# Mutating an antibody Fv against a TACK group endonuclease

Target, an endonuclease from the TACK group (possibly a single domain): MHGDTDARRDGVRAHHRIAERYPTIRWAFKWRDFMISGVPDGITDNFVYEFKTTKNRFLLNYMKPVAFTQADLYAHFFRRPMKRVQIYLRETGEILTWMEYADEENARSTLEKFREHKYIK

Starting Fv: VH: EVQLLESGGGLVQPGGSLRLSCAASGFIINDEHMSWVRQAPGKGLEWVSTIERFKGRTYDAESVKGRFTISRDNSKNTLYLQMNSLRAEDTAVYYCAKNSFVESGGTLQMLFDPWGQGTLVTVSS VL: QSALTQPRSVSGSPGQSVTISCTGTRSDVGLLAGVSWYQQHPGKAPKVIIYDVSKRPSGVPDRFSGSKSGNTASLTISGLQAEDEADYYCSASERLRGLFGGGTKVTVL

A model of the two together, with the target as the first chain:
């Protein structure tokens, strides 16, 4: 019953049960030669919200920078000054929460790295 | 549990240098904003310096700018304060603290929690 | 000198209430929107007792309360007890730059 898709199903159930509820919208942004689209987990007047789940503390160390960067990108495109990031640890039930100013430099440097990988010859 | 332990305080002459350490346990120091706050004998709390999580950008109080440098060593999970050109008015108990932000009315405010127990620096001839 | 002004001291008898003010004096009025308060017993590190004007961390008794009116934040200690004798500091920040008030000594008579 609990095969390779159990972590994905567990993450979706945790999102529905535990994540904070905010309005959101799908939007597409043109950036240079790319179309970038996404649906943040929430958007308020002041911040974007990103909710992630992970199994344990080892994986948490890899999830933190991913979650922060994704929130920084959303804040950049949706023009929000702040981000709220939560990560739920399924193994322990802990909810780690950060409320931060959005990092515009991280968003820009991430987009430049994406462009470099697409055009490196 | 989250704990912070300062060390490296002592007696130093004016113009001298000293490096303080703050050993962190219970969290990864690179993942959090960290500050030094000092308190001169019989006086109030004075914010000294903050280092930003991840990128490590630093912010210093004007009273110490150019003389003190906050830094960290992620492999040792330790925060540092390098103090140069010390003056008598730098005599204080130095605390390290972990910072988080609390959202209020569209702004963020730093919270200092937890604090270490402090280390005494005395600058005297 | 601090941009957050607190009285030097306040005192009260056991069971009474005391109130400590924290006043912004310049363009930092907006900083008091999310003021925090710290308690420090002699020889000990400070401990947060109020954040976001009026919220208490877990473990802080409900006799500690905070409020704000205009550019002045207030900490009230009701039902004053001997262990409340300590120094109290208000705090605000601008991004990653911290600011503390000058501190208020509470004396229990």
């Amino acid at each position: 019953m609990h095969g390779d898709t159990d972590a994905r199903r567990d993450g979706v159930r945790a999102h529905h049960r535990i994540a904070e509820r905010y309005p959101t919208i799908r939007w597409a942004f043109k950036w240079r030669d790319f179309m970038i689209s996404g649906v943040p987990d929430g958007i308020t007047d002041n911040f974007v919200y990103e909710f992630k789940t992970t199994k344990n503390r080892f994986l948490l160390n890899y999830m933190k920078p991913v979650a922060f960067t994704q929130a920084d990108l959303y804040a950049h495109f949706f023009r929000r000054p702040m981000k709220r990031v939560q990560i739920y640890l399924r193994e322990t039930g802990e909810i780690l929460t950060w409320m931060e100013y959005a990092d515009e430099e991280n968003a820009r440097s991430t987009l430049e790295k994406f462009r470099e990988h697409k055009y490196i010859k | 549990e989250v704990q912070l332990l300062e060390s490296g305080g002592g007696l130093v002459q004016p113009g001298g240098s000293l490096r303080l350490s703050c050993a962190a346990s219970g969290f990864i120091i690179n993942d959090e904003h960290m500050s030094w706050v000092r308190q001169a004998p019989g006086k109030g709390l004075e914010w000294v310096s903050t280092i930003e999580r991840f990128k490590g950008r630093t912010y210093d109080a004007e009273s110490v700018k150019g003389r003190f440098t906050i830094s960290r060593d992620n492999s040792k999970n330790t925060l540092y304060l390098q103090m140069n050109s010390l003056r008598a008015e730098d005599t204080a108990v130095y605390y390290c603290a972990k910072n988080s932000f609390v959202e209020s009315g569209g702004t963020l405010q730093m919270l200092f929690d937890p604090w270490g127990q402090g280390t005494l620096v005395t600058v005297s001839s | 000198q601090s941009a957050l002004t607190q009285p030097r001291s306040v005192s009260g008898s056991p069971g009474q209430s005391v109130t400590i003010s924290c006043t912004g004096t310049r363009s930092d009025v907006g900083l008091l929107a999310g003021v925090s308060w710290y308690q420090q017993h002699p020889g000990k590190a400070p401990k947060v007792i109020i954040y976001d004007v009026s919220k208490r961390p877990s473990g802080v008794p409900d006799r500690f309360s905070g409020s704000k009116s205009g550019n002045t934040a207030s900490l009230t200690i009701s039902g004053l007890q001997a262990e409340d004798e300590a120094d109290y500091y208000c705090s605000a920040s601008e991004r990653l730059r911290g600011l503390f008030g000058g501190g208020t000594k509470v004396t229990v008579l």

The site combined a helical patch (target Asn61, Lys64, Pro65 and Phe68) with a strand surface (Met82, Met99, Glu100 and Tyr101), bordered by Asn46, Asp103, Glu105 and Asn106. In the starting Fv, CDR-H1 and CDR-H2 reached the helical patch and Glu100, while CDR-H3 and CDR-L3 lay against the strands.

Numbering is sequential along each chain; antibody residues are marked VH or VL, and all others belong to the target. All structures and binding effects were computed rather than measured.

## Round 1: VH Asp31 to Glu, VH Glu32 to Tyr, VH Glu103 to Trp

These mutations were predicted to be strongly deleterious. Originally, VH Asp31 formed a salt bridge with Lys64, VH Glu32 hydrogen-bonded to Trp98, and VH Glu103 lay against Met82 and Met99. The variant could not be placed reliably, and the starting Fv remained the current lead.

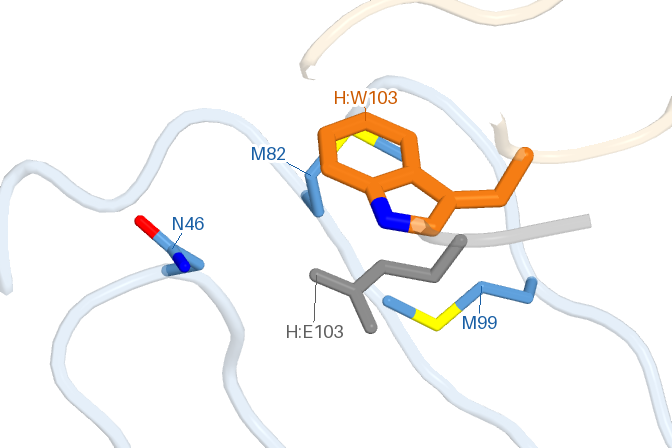
VH Glu103 to Trp near Asn46, Met82 and Met99, with the old side chain gray, the new one orange and target residues blue. In every panel, a dashed line is a polar contact in that particular model; some don't hold up in repeat predictions, and the text doesn't count them.

## Round 2: VH Lys55 to Thr, VH Glu103 to Tyr

Predicted to be strongly beneficial, this pair became the current lead. In CDR-H3, VH Tyr103 kept the methionine contacts, added Phe47 and hydrogen-bonded to Asn46. An aromatic ring probably suits that greasy patch better than a carboxylate. VH Thr55, like the lysine, only grazed Asp103, though its contribution could not be separated.

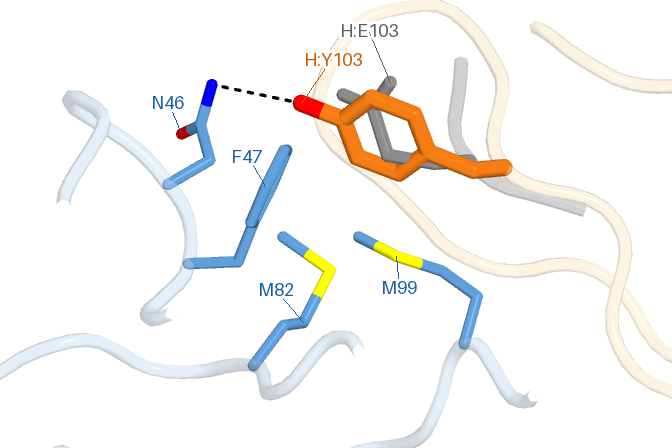
VH Glu103 to Tyr beside Asn46, Phe47, Met82 and Met99.

## Round 3: VH Arg57 to His, VH Phe101 to Arg

The predicted effect was severely damaging. The pose shifted, and VH His57 lacked the arginine's salt bridge to Asp103. VH Arg101 paired with Glu100 and Asp103, but approached the like-charged Lys83 and gave up packing against Tyr101. The new salt bridges apparently did not repay these costs.

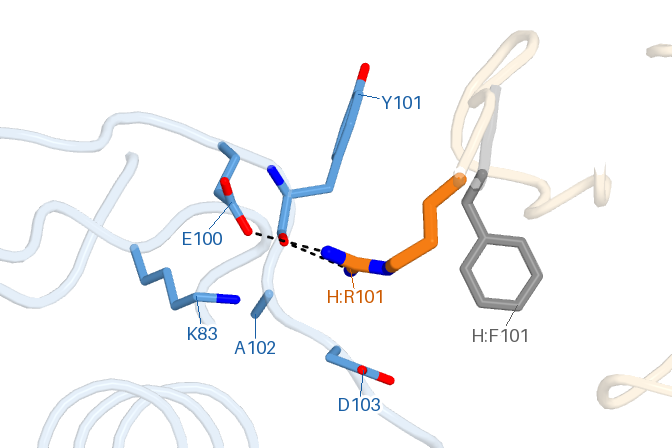
VH Phe101 to Arg near Lys83, Glu100, Tyr101 and Asp103, with the old binder superposed on the new pose.

## Round 4: VH Phe54 to Pro, VH Phe101 to Asn, VH Tyr103 to Gln

This set was predicted to be highly deleterious, and no dependable pose emerged. It removed three rings that had covered Lys64 and Phe68, Glu100 and Tyr101, and the methionine patch, respectively, probably sacrificing too much nonpolar contact.

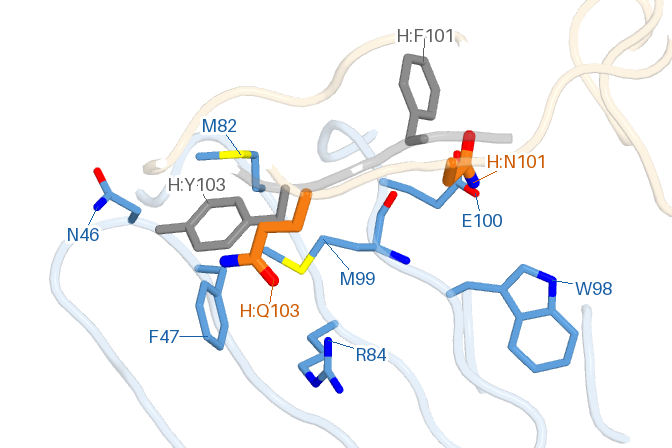
VH Tyr103 to Gln and VH Phe101 to Asn, superposed on the earlier pose, near Met82, Met99 and Glu100.

## Round 5: VH Phe54 to Tyr, VH Leu108 to Ile

Though conservative, the pair was predicted to be very damaging. VH Tyr54 kept its packing and added a hydrogen bond to Lys64. VH Ile108 still touched the strands but lost the backbone hydrogen bond to Tyr101. Branching nearer the backbone may have disturbed CDR-H3, although either mutation could be responsible.

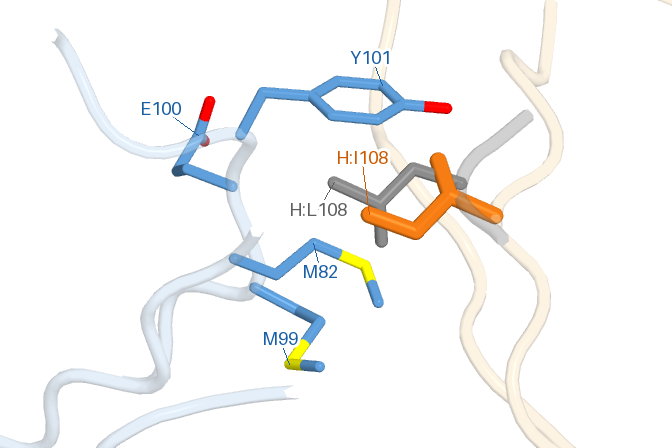
VH Leu108 to Ile against Met82, Met99, Glu100 and Tyr101.

## Round 6: VH Arg53 to Asn, VH Arg57 to Lys

A strongly deleterious effect was predicted, with no reliable placement. These CDR-H2 arginines had formed salt bridges to Glu100 and Asp103, respectively, and VH Arg53 also leaned on Phe68. A short, neutral asparagine could probably replace neither its reach nor its charge.

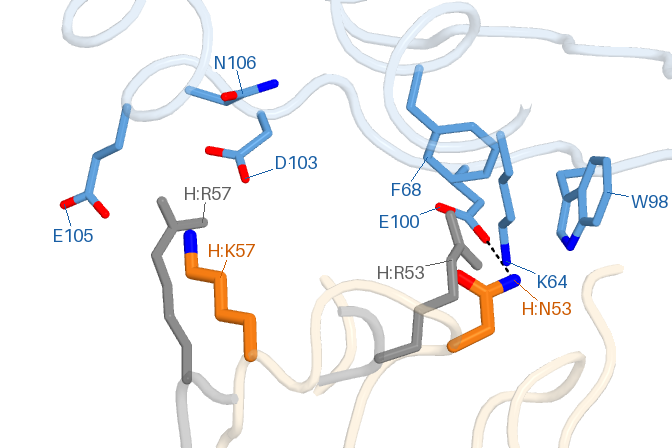
VH Arg53 to Asn and VH Arg57 to Lys near Phe68, Glu100, Asp103 and Glu105.

## Round 7: VH Arg57 to Leu, VH Phe101 to Tyr

Together these were predicted to be severely damaging, and the binding mode became uncertain. Leucine removed a positive charge beside Asp103 and Glu105, while tyrosine added a hydroxyl to the ring that had met Glu100 and Tyr101. Either might have unsettled the interface.

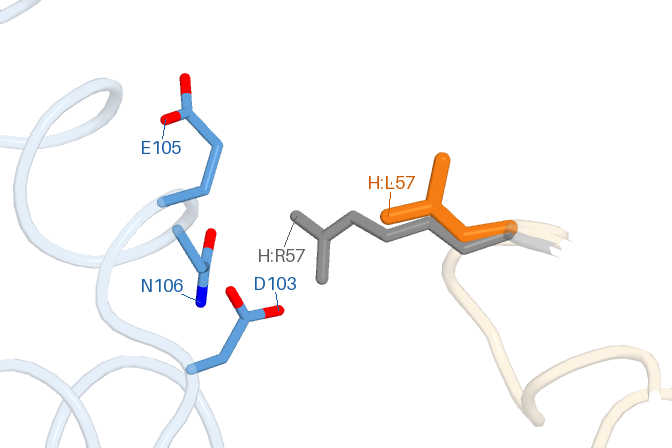
VH Arg57 to Leu, superposed on the earlier pose, near Asp103, Glu105 and Asn106.

## Round 8: VH Asp31 to Asn, VL Leu96 to Tyr

This combination was predicted to be advantageous and was carried forward. VH Asn31 hydrogen-bonded to the Asn61 backbone and, through its own backbone, to Lys64, whose salt bridge passed to VH Glu32. In CDR-L3, VL Tyr96 reached Tyr101, where leucine had made no lasting contact, and VH Ile28 settled against Asn61. These gains seemingly outweighed losses that included the Phe47 contact and the VH Leu108 backbone bond.

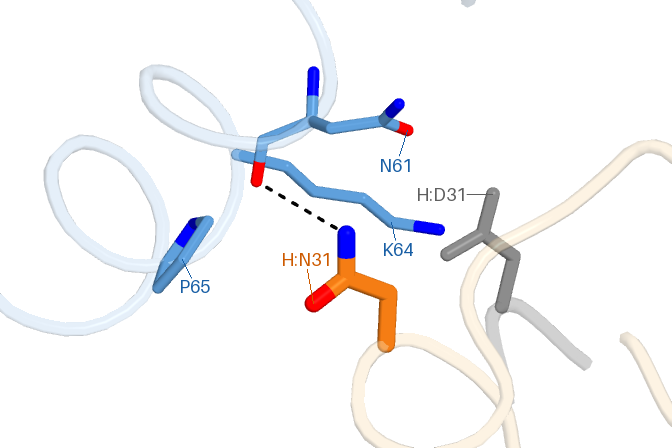
VH Asp31 to Asn beside Asn61, Lys64 and Pro65.

## Round 9: VH Ile28 to Lys, VH Tyr103 to Leu, VH Leu108 to Phe

The trio was predicted to be highly deleterious and gave no trustworthy pose. VH Ile28 had touched Asn61, while the other two shared Met82 and Met99. Both CDR-H3 replacements were hydrophobic, so shape may matter there, but the new lysine could also have been at fault.

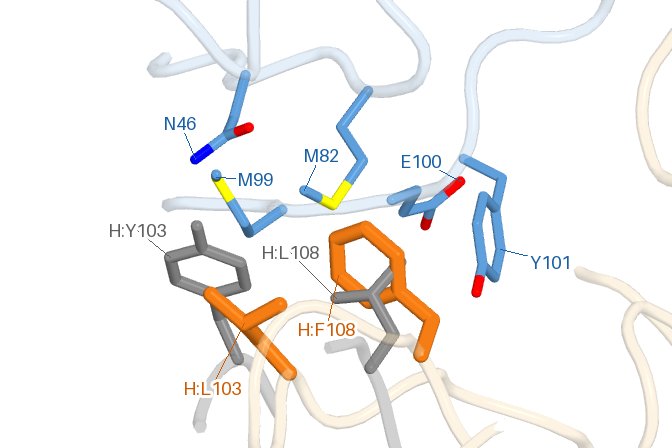
VH Leu108 to Phe and VH Tyr103 to Leu near Met82, Met99 and Tyr101.

## Round 10: VH Ile28 to Val, VH Phe101 to Val, VH Tyr103 to Ala

Shrinking these side chains was predicted to be very damaging. The complex could not be modelled with confidence, perhaps because the smaller residues fell short of Asn61, Tyr101 and the methionines.

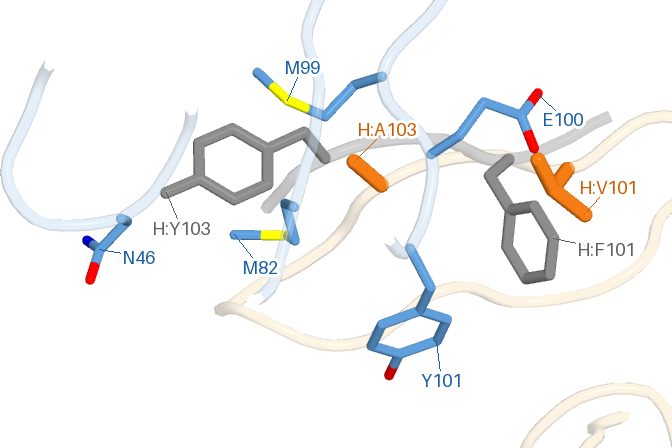
VH Tyr103 to Ala and VH Phe101 to Val near Met82, Met99 and Tyr101.

## Round 11: VH Glu52 to Leu, VH Gly106 to Asn, VL Glu94 to His

The set was predicted to be beneficial, and all three mutations entered the current lead. VH Glu52 had sat near the like-charged Asp103, whereas leucine made no persistent contact. VH Asn106 only brushed Asn46 and Met82, and VL position 94 had no stable partner before or after. Relief of repulsion is a plausible explanation, though it was not isolated.

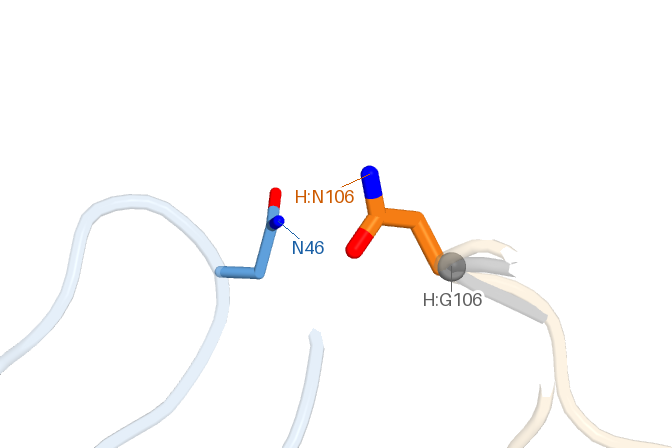
VH Gly106 to Asn beside Asn46.

## Round 12: VH Phe54 to Val, VL Tyr96 to Leu

Here the prediction was strongly deleterious, with no credible pose. VH Phe54 had rested on Pro65 and Phe68, and VL Tyr96 on Tyr101. Smaller aliphatic groups presumably matched these ring surfaces less well.

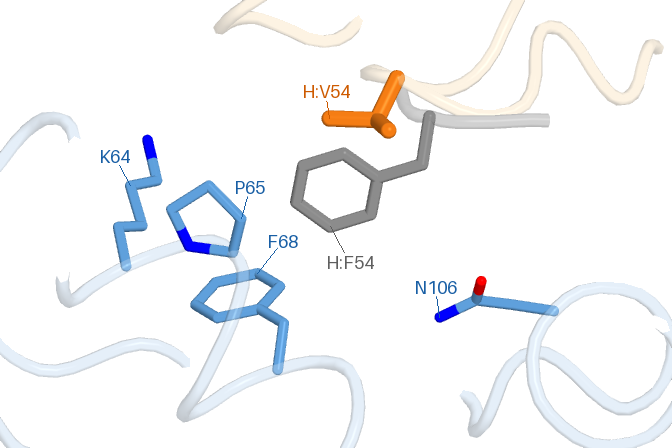
VH Phe54 to Val near Lys64, Pro65 and Phe68.

## Round 13: VH Ile28 to Thr, VH Phe101 to Tyr, VH Tyr103 to Phe

These modest changes were predicted to be severely damaging. VH Thr28 only skimmed Asn61, but both rings kept their partners and VH Tyr101 also touched Glu100. The contacts did not explain so large an effect.

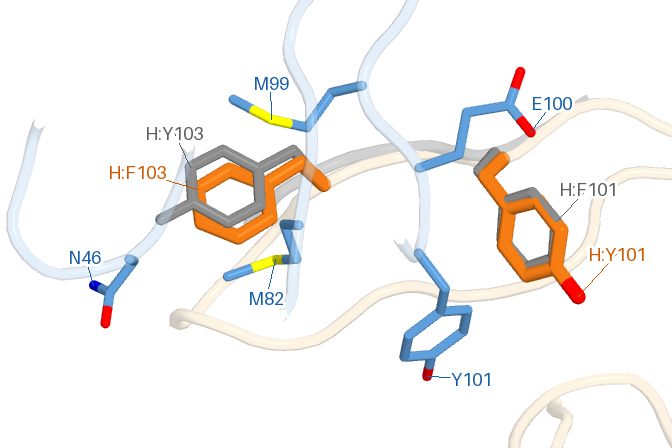
VH Tyr103 to Phe and VH Phe101 to Tyr near Met82, Met99, Glu100 and Tyr101.

## Round 14: VH Phe101 to Arg, VH Tyr103 to Leu

Replacing both CDR-H3 rings was predicted to be highly deleterious. No dependable pose remained, possibly reflecting the loss of aromatic packing against Tyr101, Met82 and Met99.

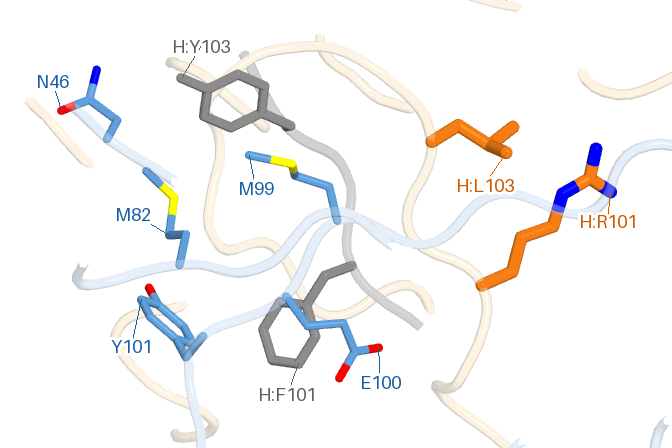
VH Tyr103 to Leu and VH Phe101 to Arg, superposed on the earlier pose, near Met82, Met99 and Tyr101.

## Round 15: VH Tyr103 to Leu, VL Tyr96 to Leu

The two leucines together were predicted to be very damaging. Each kept its tyrosine's partners, yet VH Phe101 shifted its contact from Tyr101 to Glu100, and VL Arg95 also lost Tyr101. The tyrosines may therefore have helped position their neighbours.

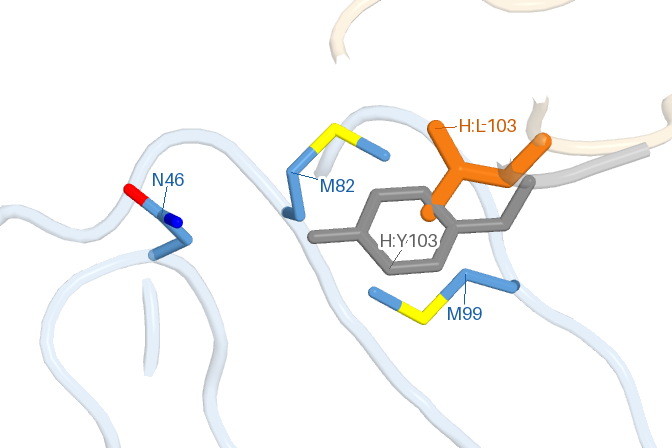
VH Tyr103 to Leu beside Asn46, Met82 and Met99.

## Round 16: VH Phe54 to Gly, VH Tyr103 to Arg, VH Leu108 to Gln

This variant was predicted to be strongly deleterious and could not be positioned reliably. Glycine removed the ring over Pro65 and Phe68, while arginine and glutamine were probably too polar for the methionine patch.

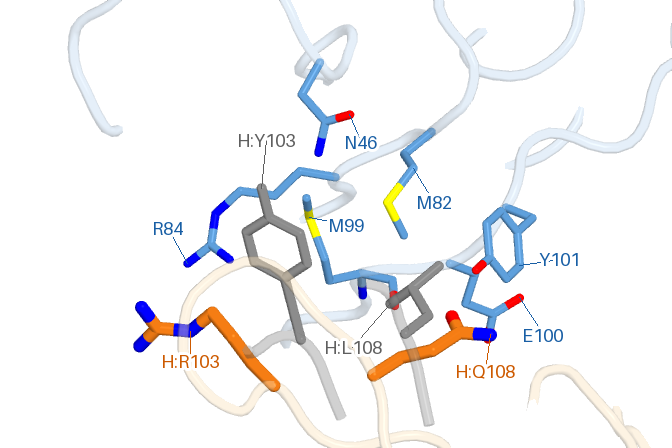
VH Leu108 to Gln and VH Tyr103 to Arg near Met82, Arg84, Met99 and Tyr101.

## Round 17: VH Tyr103 to Thr, VL Tyr96 to Trp

The pair was predicted to be deleterious, though less so than the other setbacks. VL Trp96 preserved the Tyr101 contact, but VH Thr103 lost Met82 and scarcely reached Met99, suggesting that it was too short.

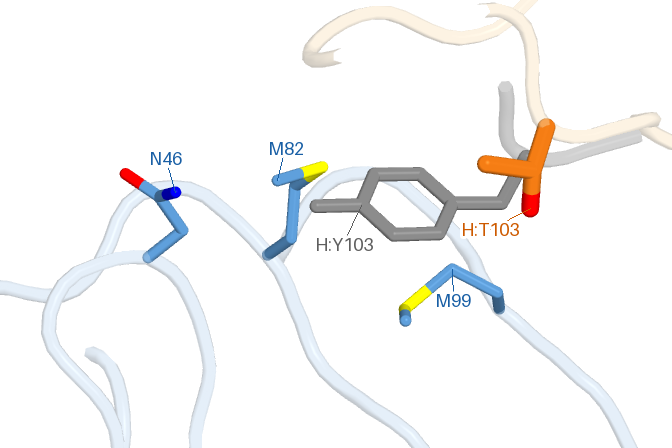
VH Tyr103 to Thr beside Asn46, Met82 and Met99.

## The final design

The best design was the lead from round 11: VH: EVQLLESGGGLVQPGGSLRLSCAASGFIINNEHMSWVRQAPGKGLEWVSTILRFTGRTYDAESVKGRFTISRDNSKNTLYLQMNSLRAEDTAVYYCAKNSFVYSGNTLQMLFDPWGQGTLVTVSS VL: QSALTQPRSVSGSPGQSVTISCTGTRSDVGLLAGVSWYQQHPGKAPKVIIYDVSKRPSGVPDRFSGSKSGNTASLTISGLQAEDEADYYCSASHRYRGLFGGGTKVTVL

It carried VH Asp31 to Asn, VH Glu52 to Leu, VH Lys55 to Thr, VH Glu103 to Tyr, VH Gly106 to Asn, VL Glu94 to His and VL Leu96 to Tyr. Together these were predicted to be strongly advantageous over the start, with a confidently modelled interface.

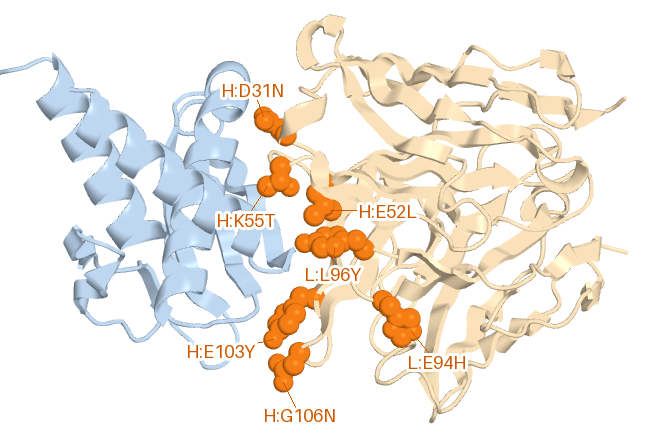
The final complex, with the target pale blue, the binder pale orange and mutated side chains as orange spheres.

## What this target wants

On the strands, the predictions favored large hydrophobic side chains: VH Tyr103 over Met82 and Met99, VH Phe101 and VL Tyr96 against Tyr101, and VH Leu108 spanning both, with its backbone bond to Tyr101 restored. On the helical patch they favored VH Phe54 against Pro65 and Phe68, VH Ile28 and a hydrogen-bonding VH Asn31 at Asn61, and acidic VH Glu32 opposite Lys64. VH His33 and basic VH Arg53 engaged Glu100, while VH Thr55 met Glu105 and Asn106.

The predictions argued against acidic residues facing the methionines or Asp103, against shrinking or charging the aromatic positions, and against assuming that conservative swaps are safe. Because every round combined mutations, these preferences remain inferences for any single position.